# Shaping a minibinder for the hydrogenase chaperone HypC/HupF

The target is the hydrogenase assembly chaperone HypC/HupF from Corynebacterium: MCLGIPAKVLAIADGPLPMAMVDMAGQKRQCSAMYVPELVVGDWVFVQNGFIMNVLDEQEAKDSLAAIEEYNLIEHVAEVSPKRRT

The starting design is a 91-residue minibinder: SPEEIEREEERNFKKIMKEFSEEERNFVIRELAKVYGGDRERAIREFERKSREFAFAAMRRLRAKGLAGKYSLLELKNVVFQSLKIFIENN

Structure prediction before any mutation:
């Protein structure tokens, strides 16, 4: 479940169903890139329901992650949990 | 014009949806019903709504990349079908 944690694009497989591998808080996840045709490796992105929704400013993404870690402790970052329902 | 582009996209969406087999439609509706608590009527409405969203997104992406017309209706249907599966798997 993607709860708005920023992710960094590691790889892109282009094509009619464009897929990207992202690093979401240390977990690699496959997401659709269909909404962002200009996506490049290294972009920071917002992911929702398995889809990359938009590109973020790199500094804004890092600031958001730092704030999340401050409020949730590293062990409580829920976005790294699998869809296994947590 | 924006209106002419949208009308063409609507025509192409309808052609894409004709590429779904009955087995594929039934599979997607059944899986969407699970997402929506067993509500089959909602699953049918969401099948059309989500399929339209994914088809338009796919066509617009290809146009933005200069690849309009490079993919068959069957290939675009498979994009829609796989996008529906991604949505289902993430809900």
């Amino acid at each position: 479940m993607c709860l708005g944690i920023p992710a960094k694009v590691l790889a892109i497989a282009d094509g009619p169903l464009p897929m990207a591998m992202v690093d979401m808080a240390g977990q690699k996840r496959q997401c659709s890139a269909m909404y962002v045709p200009e996506l490049v490796v290294g972009d920071w992105v917002f992911v929702q329901n398995g889809f990359i929704m938009n590109v973020l400013d790199e500094q804004e993404a890092k600031d958001s992650l730092a704030a999340i870690e401050e409020y949730n402790l590293i062990e409580h970052v829920a976005e790294v949990s699998p869809k296994r329902r947590t | 014009s924006p209106e002419e582009i949208e009308r063409e996209e609507e025509r192409n969406f309808k052609k894409i949806m004709k590429e779904f087999s009955e087995e594929e439609r039934n599979f997607v509706i059944r899986e969407l019903a699970k997402v929506y608590g067993g509500d089959r009527e909602r699953a049918i409405r969401e099948f059309e709504r989500k399929s339209r969203e994914f088809a338009f997104a796919a066509m617009r992406r290809l146009r933005a990349k200069g690849l309009a017309g490079k993919y068959s209706l069957l290939e675009l249907k498979n994009v829609v079908f796989q996008s529906l599966k991604i949505f289902i798997e993430n809900n």

The target site combines loops and strands, with hydrophobic surface at P16, L17, P18, M19, M34, Y35, P37 and F51, and polar groups at D14 and N49. The binder meets it mainly through helices 3 and 4.

All structures and binding changes here are computational predictions, not experimental observations. Each mutant is compared with the parent sequence, meaning the best design so far, and every mutation is in the binder.

## The contact faces of helices 3 and 4

What is the expected affinity change for the K65N mutant?

Prediction: A large decrease. K65, on binder helix 3, forms a salt bridge with the target's D14. Asparagine is shorter and uncharged, and the mutant cannot be placed reliably on the target. The loss of reach, charge or both is the likely cause.

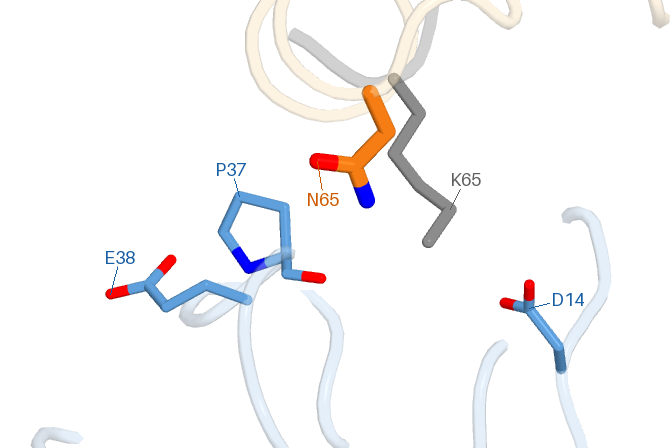
K65N laid onto the parent's pose, with the old side chain in gray, the new one in orange and target residues D14, P37 and E38 in blue. In every panel, a dashed line is a polar contact in that particular model; the text goes by what most predictions agree on, which may be fewer bonds.

What would you expect if F54N were applied to the binder?

Prediction: Expect weaker binding. The binder's F54, also on helix 3, rests against the target's F51. With asparagine there, no dependable bound arrangement emerges, presumably because a small amide cannot replace the packing of two aromatic rings.

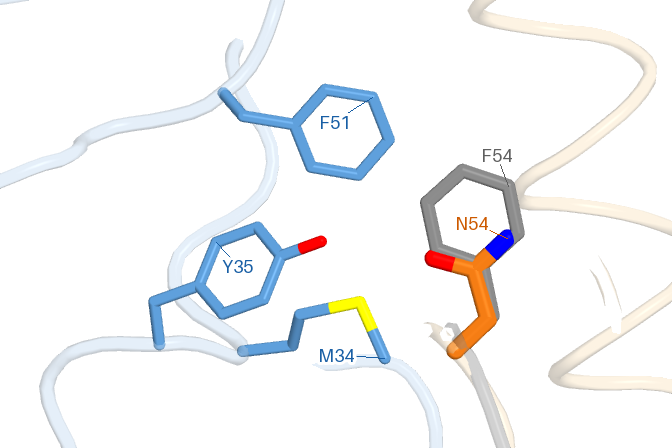
F54N laid onto the parent's pose, with target residues M34, Y35 and F51.

Would you estimate that I86K improves, impairs or maintains binding?

Prediction: Likely impairs it, severely. From helix 4, the binder's I86 fits against the target's M19, G50 and F51. Lysine brings a charge to this nonpolar patch, which may explain why the mutant has no convincing docked position.

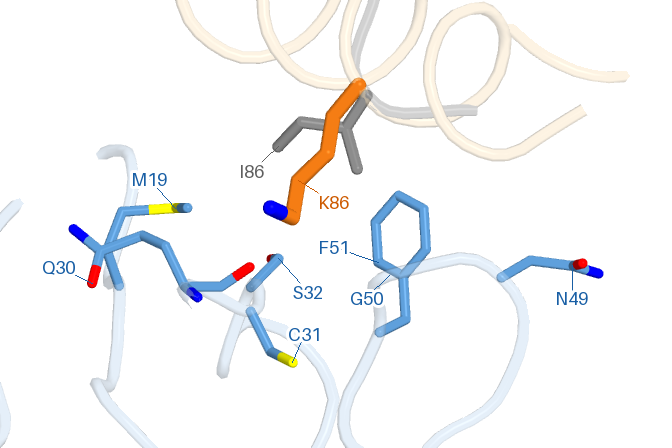
I86K laid onto the parent's pose, with target residues including M19, G50 and F51.

## The binder's C-terminus

Is the N91Q mutant predicted to bind the target worse?

Prediction: No, better. The binder's last residue, N91, only grazes the target's N49, whereas glutamine forms a hydrogen bond with it. One extra methylene apparently brings the amide within reach. N91Q joins the parent sequence.

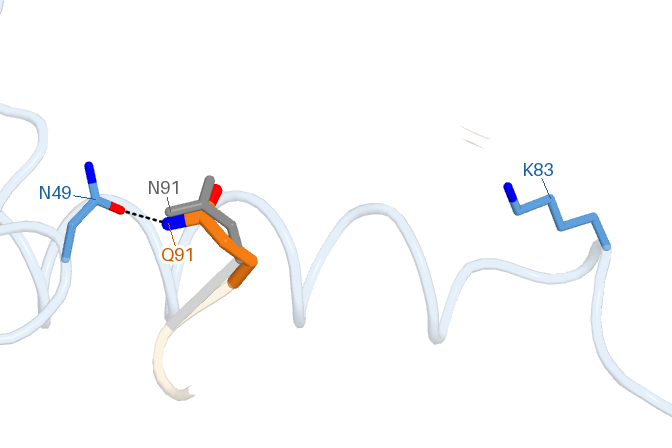
N91Q with target residues N49 and K83.

Weaker or stronger in the model: the binder with Q91E?

Prediction: Much weaker. Glutamate has nearly the shape of glutamine, yet the hydrogen bond to the target's N49 gives way to a glancing contact. Since glutamate adds a charge and cannot donate a hydrogen bond, this position seems to need a neutral amide as well as length. Q91 stays.

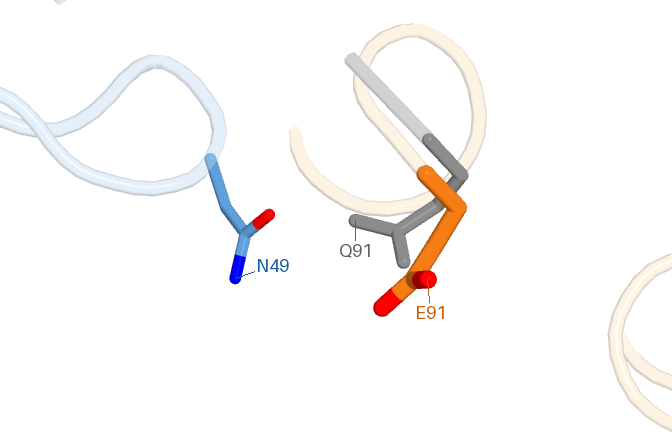
Q91E with target residue N49.

## Helix 1, outside the contact face

What affinity change is expected for the E19L mutant?

Prediction: An increase. Neither glutamate nor leucine at this helix 1 position keeps a lasting contact with the target, so the contacts do not explain the gain. Leucine might stabilize the binder's own fold, but that is conjecture. The parent sequence now carries E19L/N91Q.

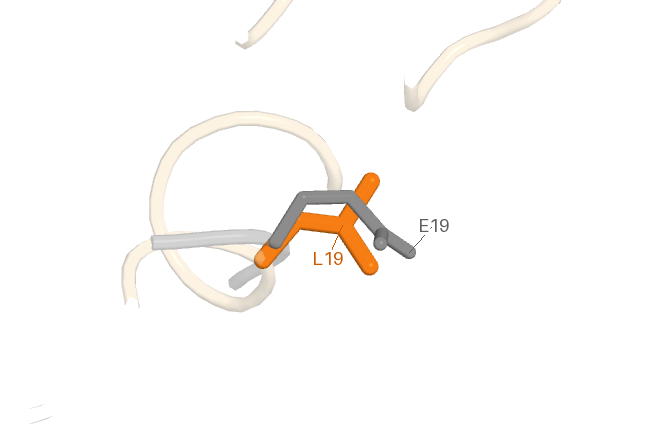
E19L with the earlier binder laid onto the new pose and no target residue near enough to draw.

## Around the target's loops and F51

What would you expect from introducing V79E?

Prediction: Expect weaker binding. V79, on binder helix 4, lies against the target's P16 and L17, and glutamate keeps only P16. The binder shifts, so that its A58 meets the target's P16 and L17 and its R61 also reaches P16. Meanwhile binder residues A57, R61 and Q82 lose target residues Y35, M34 and L17, respectively. A carboxylate probably suits this nonpolar loop poorly.

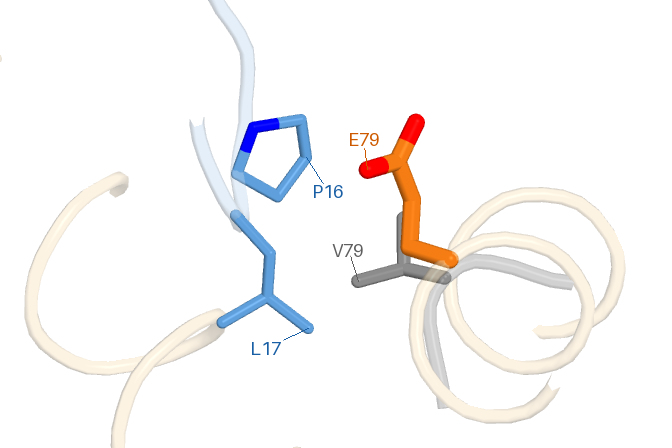
V79E with target residues P16 and L17, the earlier binder laid onto the new pose.

Is V79I likely to improve, impair or maintain binding?

Prediction: Likely maintains it. Isoleucine touches the target's P16 but not L17, and the hydrogen bond from the binder's E53 to the target's Y35 disappears. These losses cost little overall, perhaps because isoleucine preserves valine's nonpolar, beta-branched character. The parent sequence keeps V79.

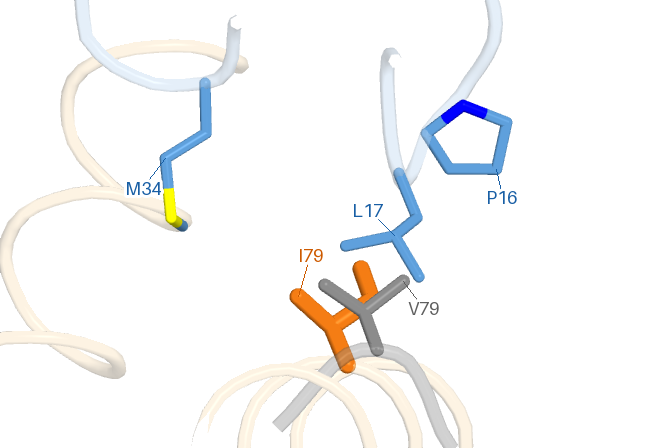
V79I with target residues P16, L17 and M34.

Is the R61K mutant predicted to bind the target worse?

Prediction: Yes, far worse. R61, on binder helix 3, makes a salt bridge with the target's D14, donates a hydrogen bond to the backbone of its G15, and lies against its P18 and M34. Lysine keeps the charge, yet the mutant's placement becomes uncertain. Charge alone seems insufficient, and arginine's broad, flat end may matter.

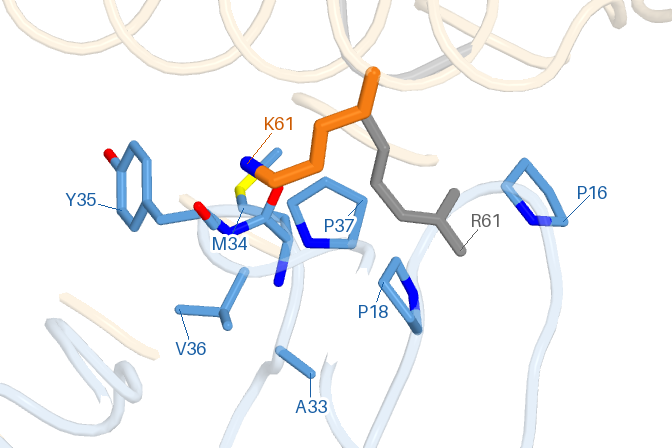
R61K laid onto the parent's pose, with target residues including P18, M34 and P37.

Weaker or stronger in the model: the binder with F87W?

Prediction: Much weaker. In the parent sequence, F87 on helix 4 leans on the target's N49. Tryptophan meets the target's F51 instead, and the binder moves, separating its A57, R61 and Q82 from the target's Y35, M34 and L17, respectively. The larger ring appears to disturb packing across the interface.

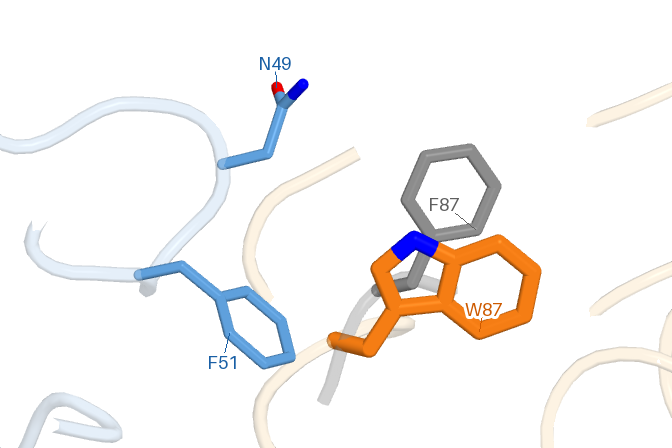
F87W with target residues N49 and F51.

What is the expected affinity change for V79L?

Prediction: A decrease. Leucine retains valine's contacts with the target's P16 and L17, while the binder's K65 and I86 gain contacts with the target's P37 and L17, respectively. None of this explains the decline. Taken with the isoleucine and glutamate mutants, it suggests that binder position 79 prefers a nonpolar side chain branched near the backbone.

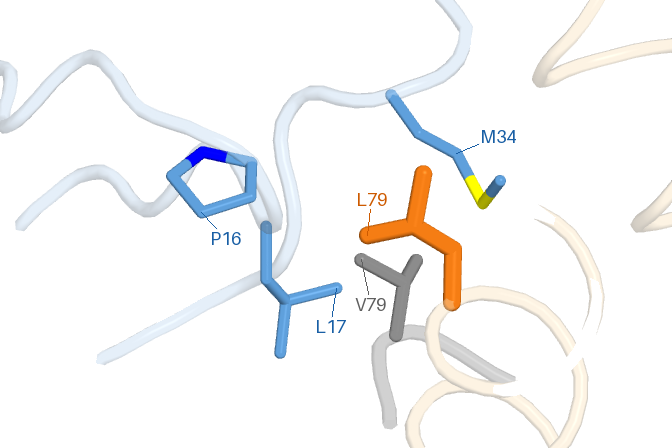
V79L with target residues P16, L17 and M34.

What would you expect if the binder carried Q82L?

Prediction: Expect much weaker binding. Q82, on binder helix 4, sits against the target's L17. Leucine might look a natural partner for another leucine, but the mutant yields no trustworthy complex. The old contact does not reveal why, though a polar tip may be useful if the position is partly exposed to water.

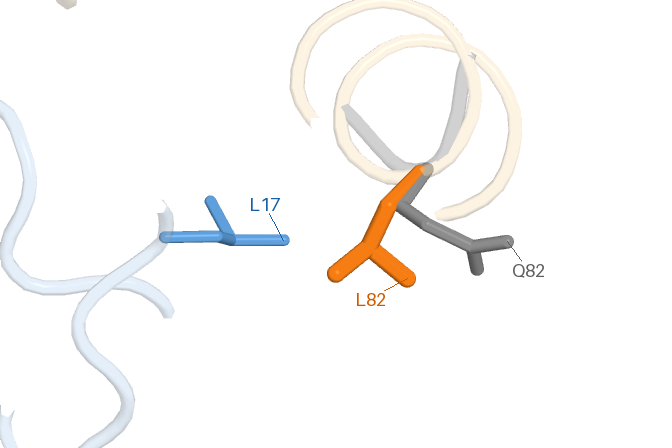
Q82L laid onto the parent's pose, with target residue L17.

Would you estimate that R61Y improves, impairs or maintains binding?

Prediction: Likely improves it. Tyrosine gives up arginine's polar links to the target's D14 and G15, but keeps the target's P18 and M34 and adds its P37. The binder's K65 now also rests on that proline and hydrogen bonds to its backbone, while the binder's E53 loses its bond to the target's Y35.

Set beside the lysine mutant, this suggests that binder position 61 benefits more from a flat surface against prolines and methionine than from a positive charge. The parent sequence becomes E19L/R61Y/N91Q.

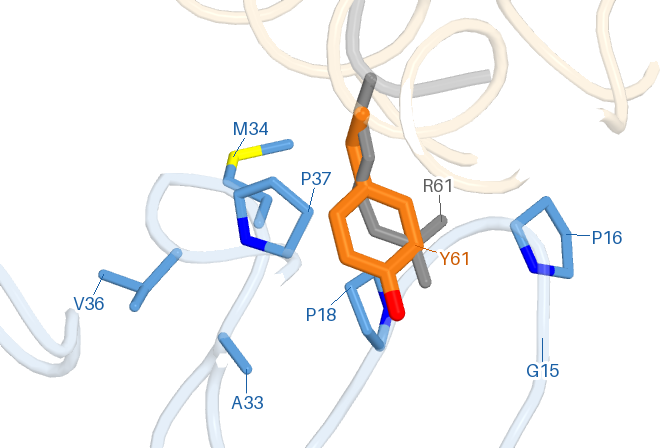
R61Y with target residues including G15, P18, M34 and P37.

## On and off the contact face

Is the N12Q mutant predicted to bind the target worse?

Prediction: No, about equally. Position 12 lies on binder helix 1, where neither amide has a persistent target contact. The same lengthening helps at binder position 91, but here there is apparently no partner to reach. N12 stays.

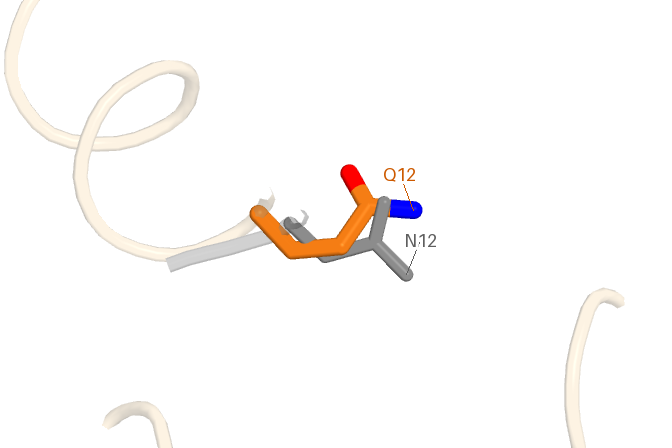
N12Q, with no target residue near enough to draw.

Weaker or stronger in the model: the binder with I86Y?

Prediction: Weaker. Tyrosine keeps the target's M19, G50 and F51, adds its S32 and hydrogen bonds to the backbone of its Q30. The binder's Y61 gains a hydrogen bond to the target's D14 and contact with its V36, and the binder's L62 reaches the target's P16.

However, binder residues V79, S83 and F87 lose target residues L17, F51 and N49, respectively. The bulky ring may unseat its helix 4 neighbors at a cost that the new contacts do not repay. I86 stays.

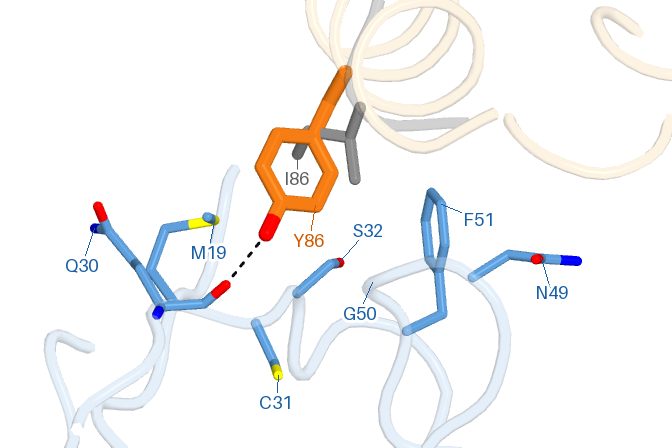
I86Y with target residues including M19, Q30, S32, G50 and F51.

What affinity change is expected for the A55F mutant?

Prediction: None to speak of. Although position 55 follows F54 on binder helix 3, neither alanine nor phenylalanine engages the target consistently. Successive helix residues point about 100 degrees apart, so the ring probably misses the site. A55 stays.

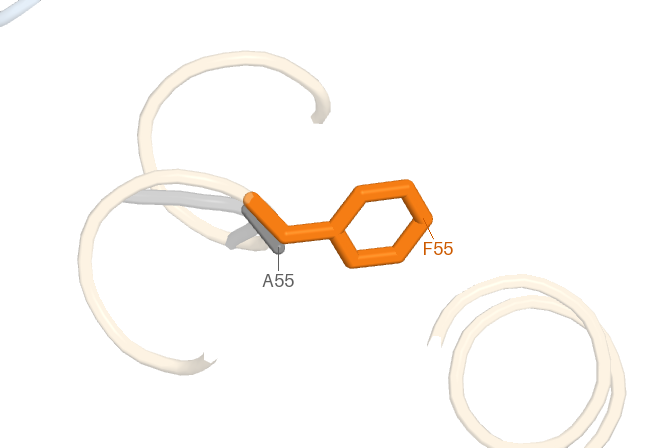
A55F, with no target residue near enough to draw.

## The interface as a whole

The best design is E19L/R61Y/N91Q, predicted to bind far better than the starting design and modelled with a confident interface.

Its sequence is: SPEEIEREEERNFKKIMKLFSEEERNFVIRELAKVYGGDRERAIREFERKSREFAFAAMRYLRAKGLAGKYSLLELKNVVFQSLKIFIENQ

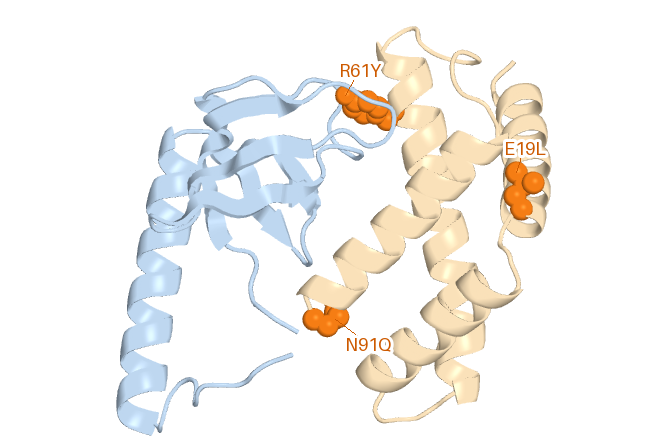
The whole final complex, with the target in pale blue, the binder in pale orange and the E19L/R61Y/N91Q side chains as orange spheres.

What does this target want from a binder? The predictions favor closely fitted, mostly nonpolar packing, supported by well-placed hydrogen bonds. On binder helix 3, they favor an aromatic F54 against the target's F51, a flat Y61 against its P18, M34 and P37, and a long K65 reaching its P37 backbone.

On binder helix 4, they favor valine or isoleucine at 79 beside the target's P16, glutamine at 82 against its L17, isoleucine at 86 against its M19, G50 and F51, and phenylalanine at 87 against its N49. The binder's terminal Q91 offers that same asparagine a long, neutral amide. Binder residues A57, A64, Y71, S83 and N90 complete the packing, though no mutant tests them, and leucine at binder position 19 is favored without any steady target contact.

The predictions disfavor lysine at binder positions 61 and 86, glutamate at 79 and 91, asparagine at 54 and 65, leucine at 79 and 82, and bulkier aromatic side chains at 86 and 87. A preserved charge or a longer list of contacts is not enough in these models, where the favored side chain is one that fits while leaving the rest of the interface seated.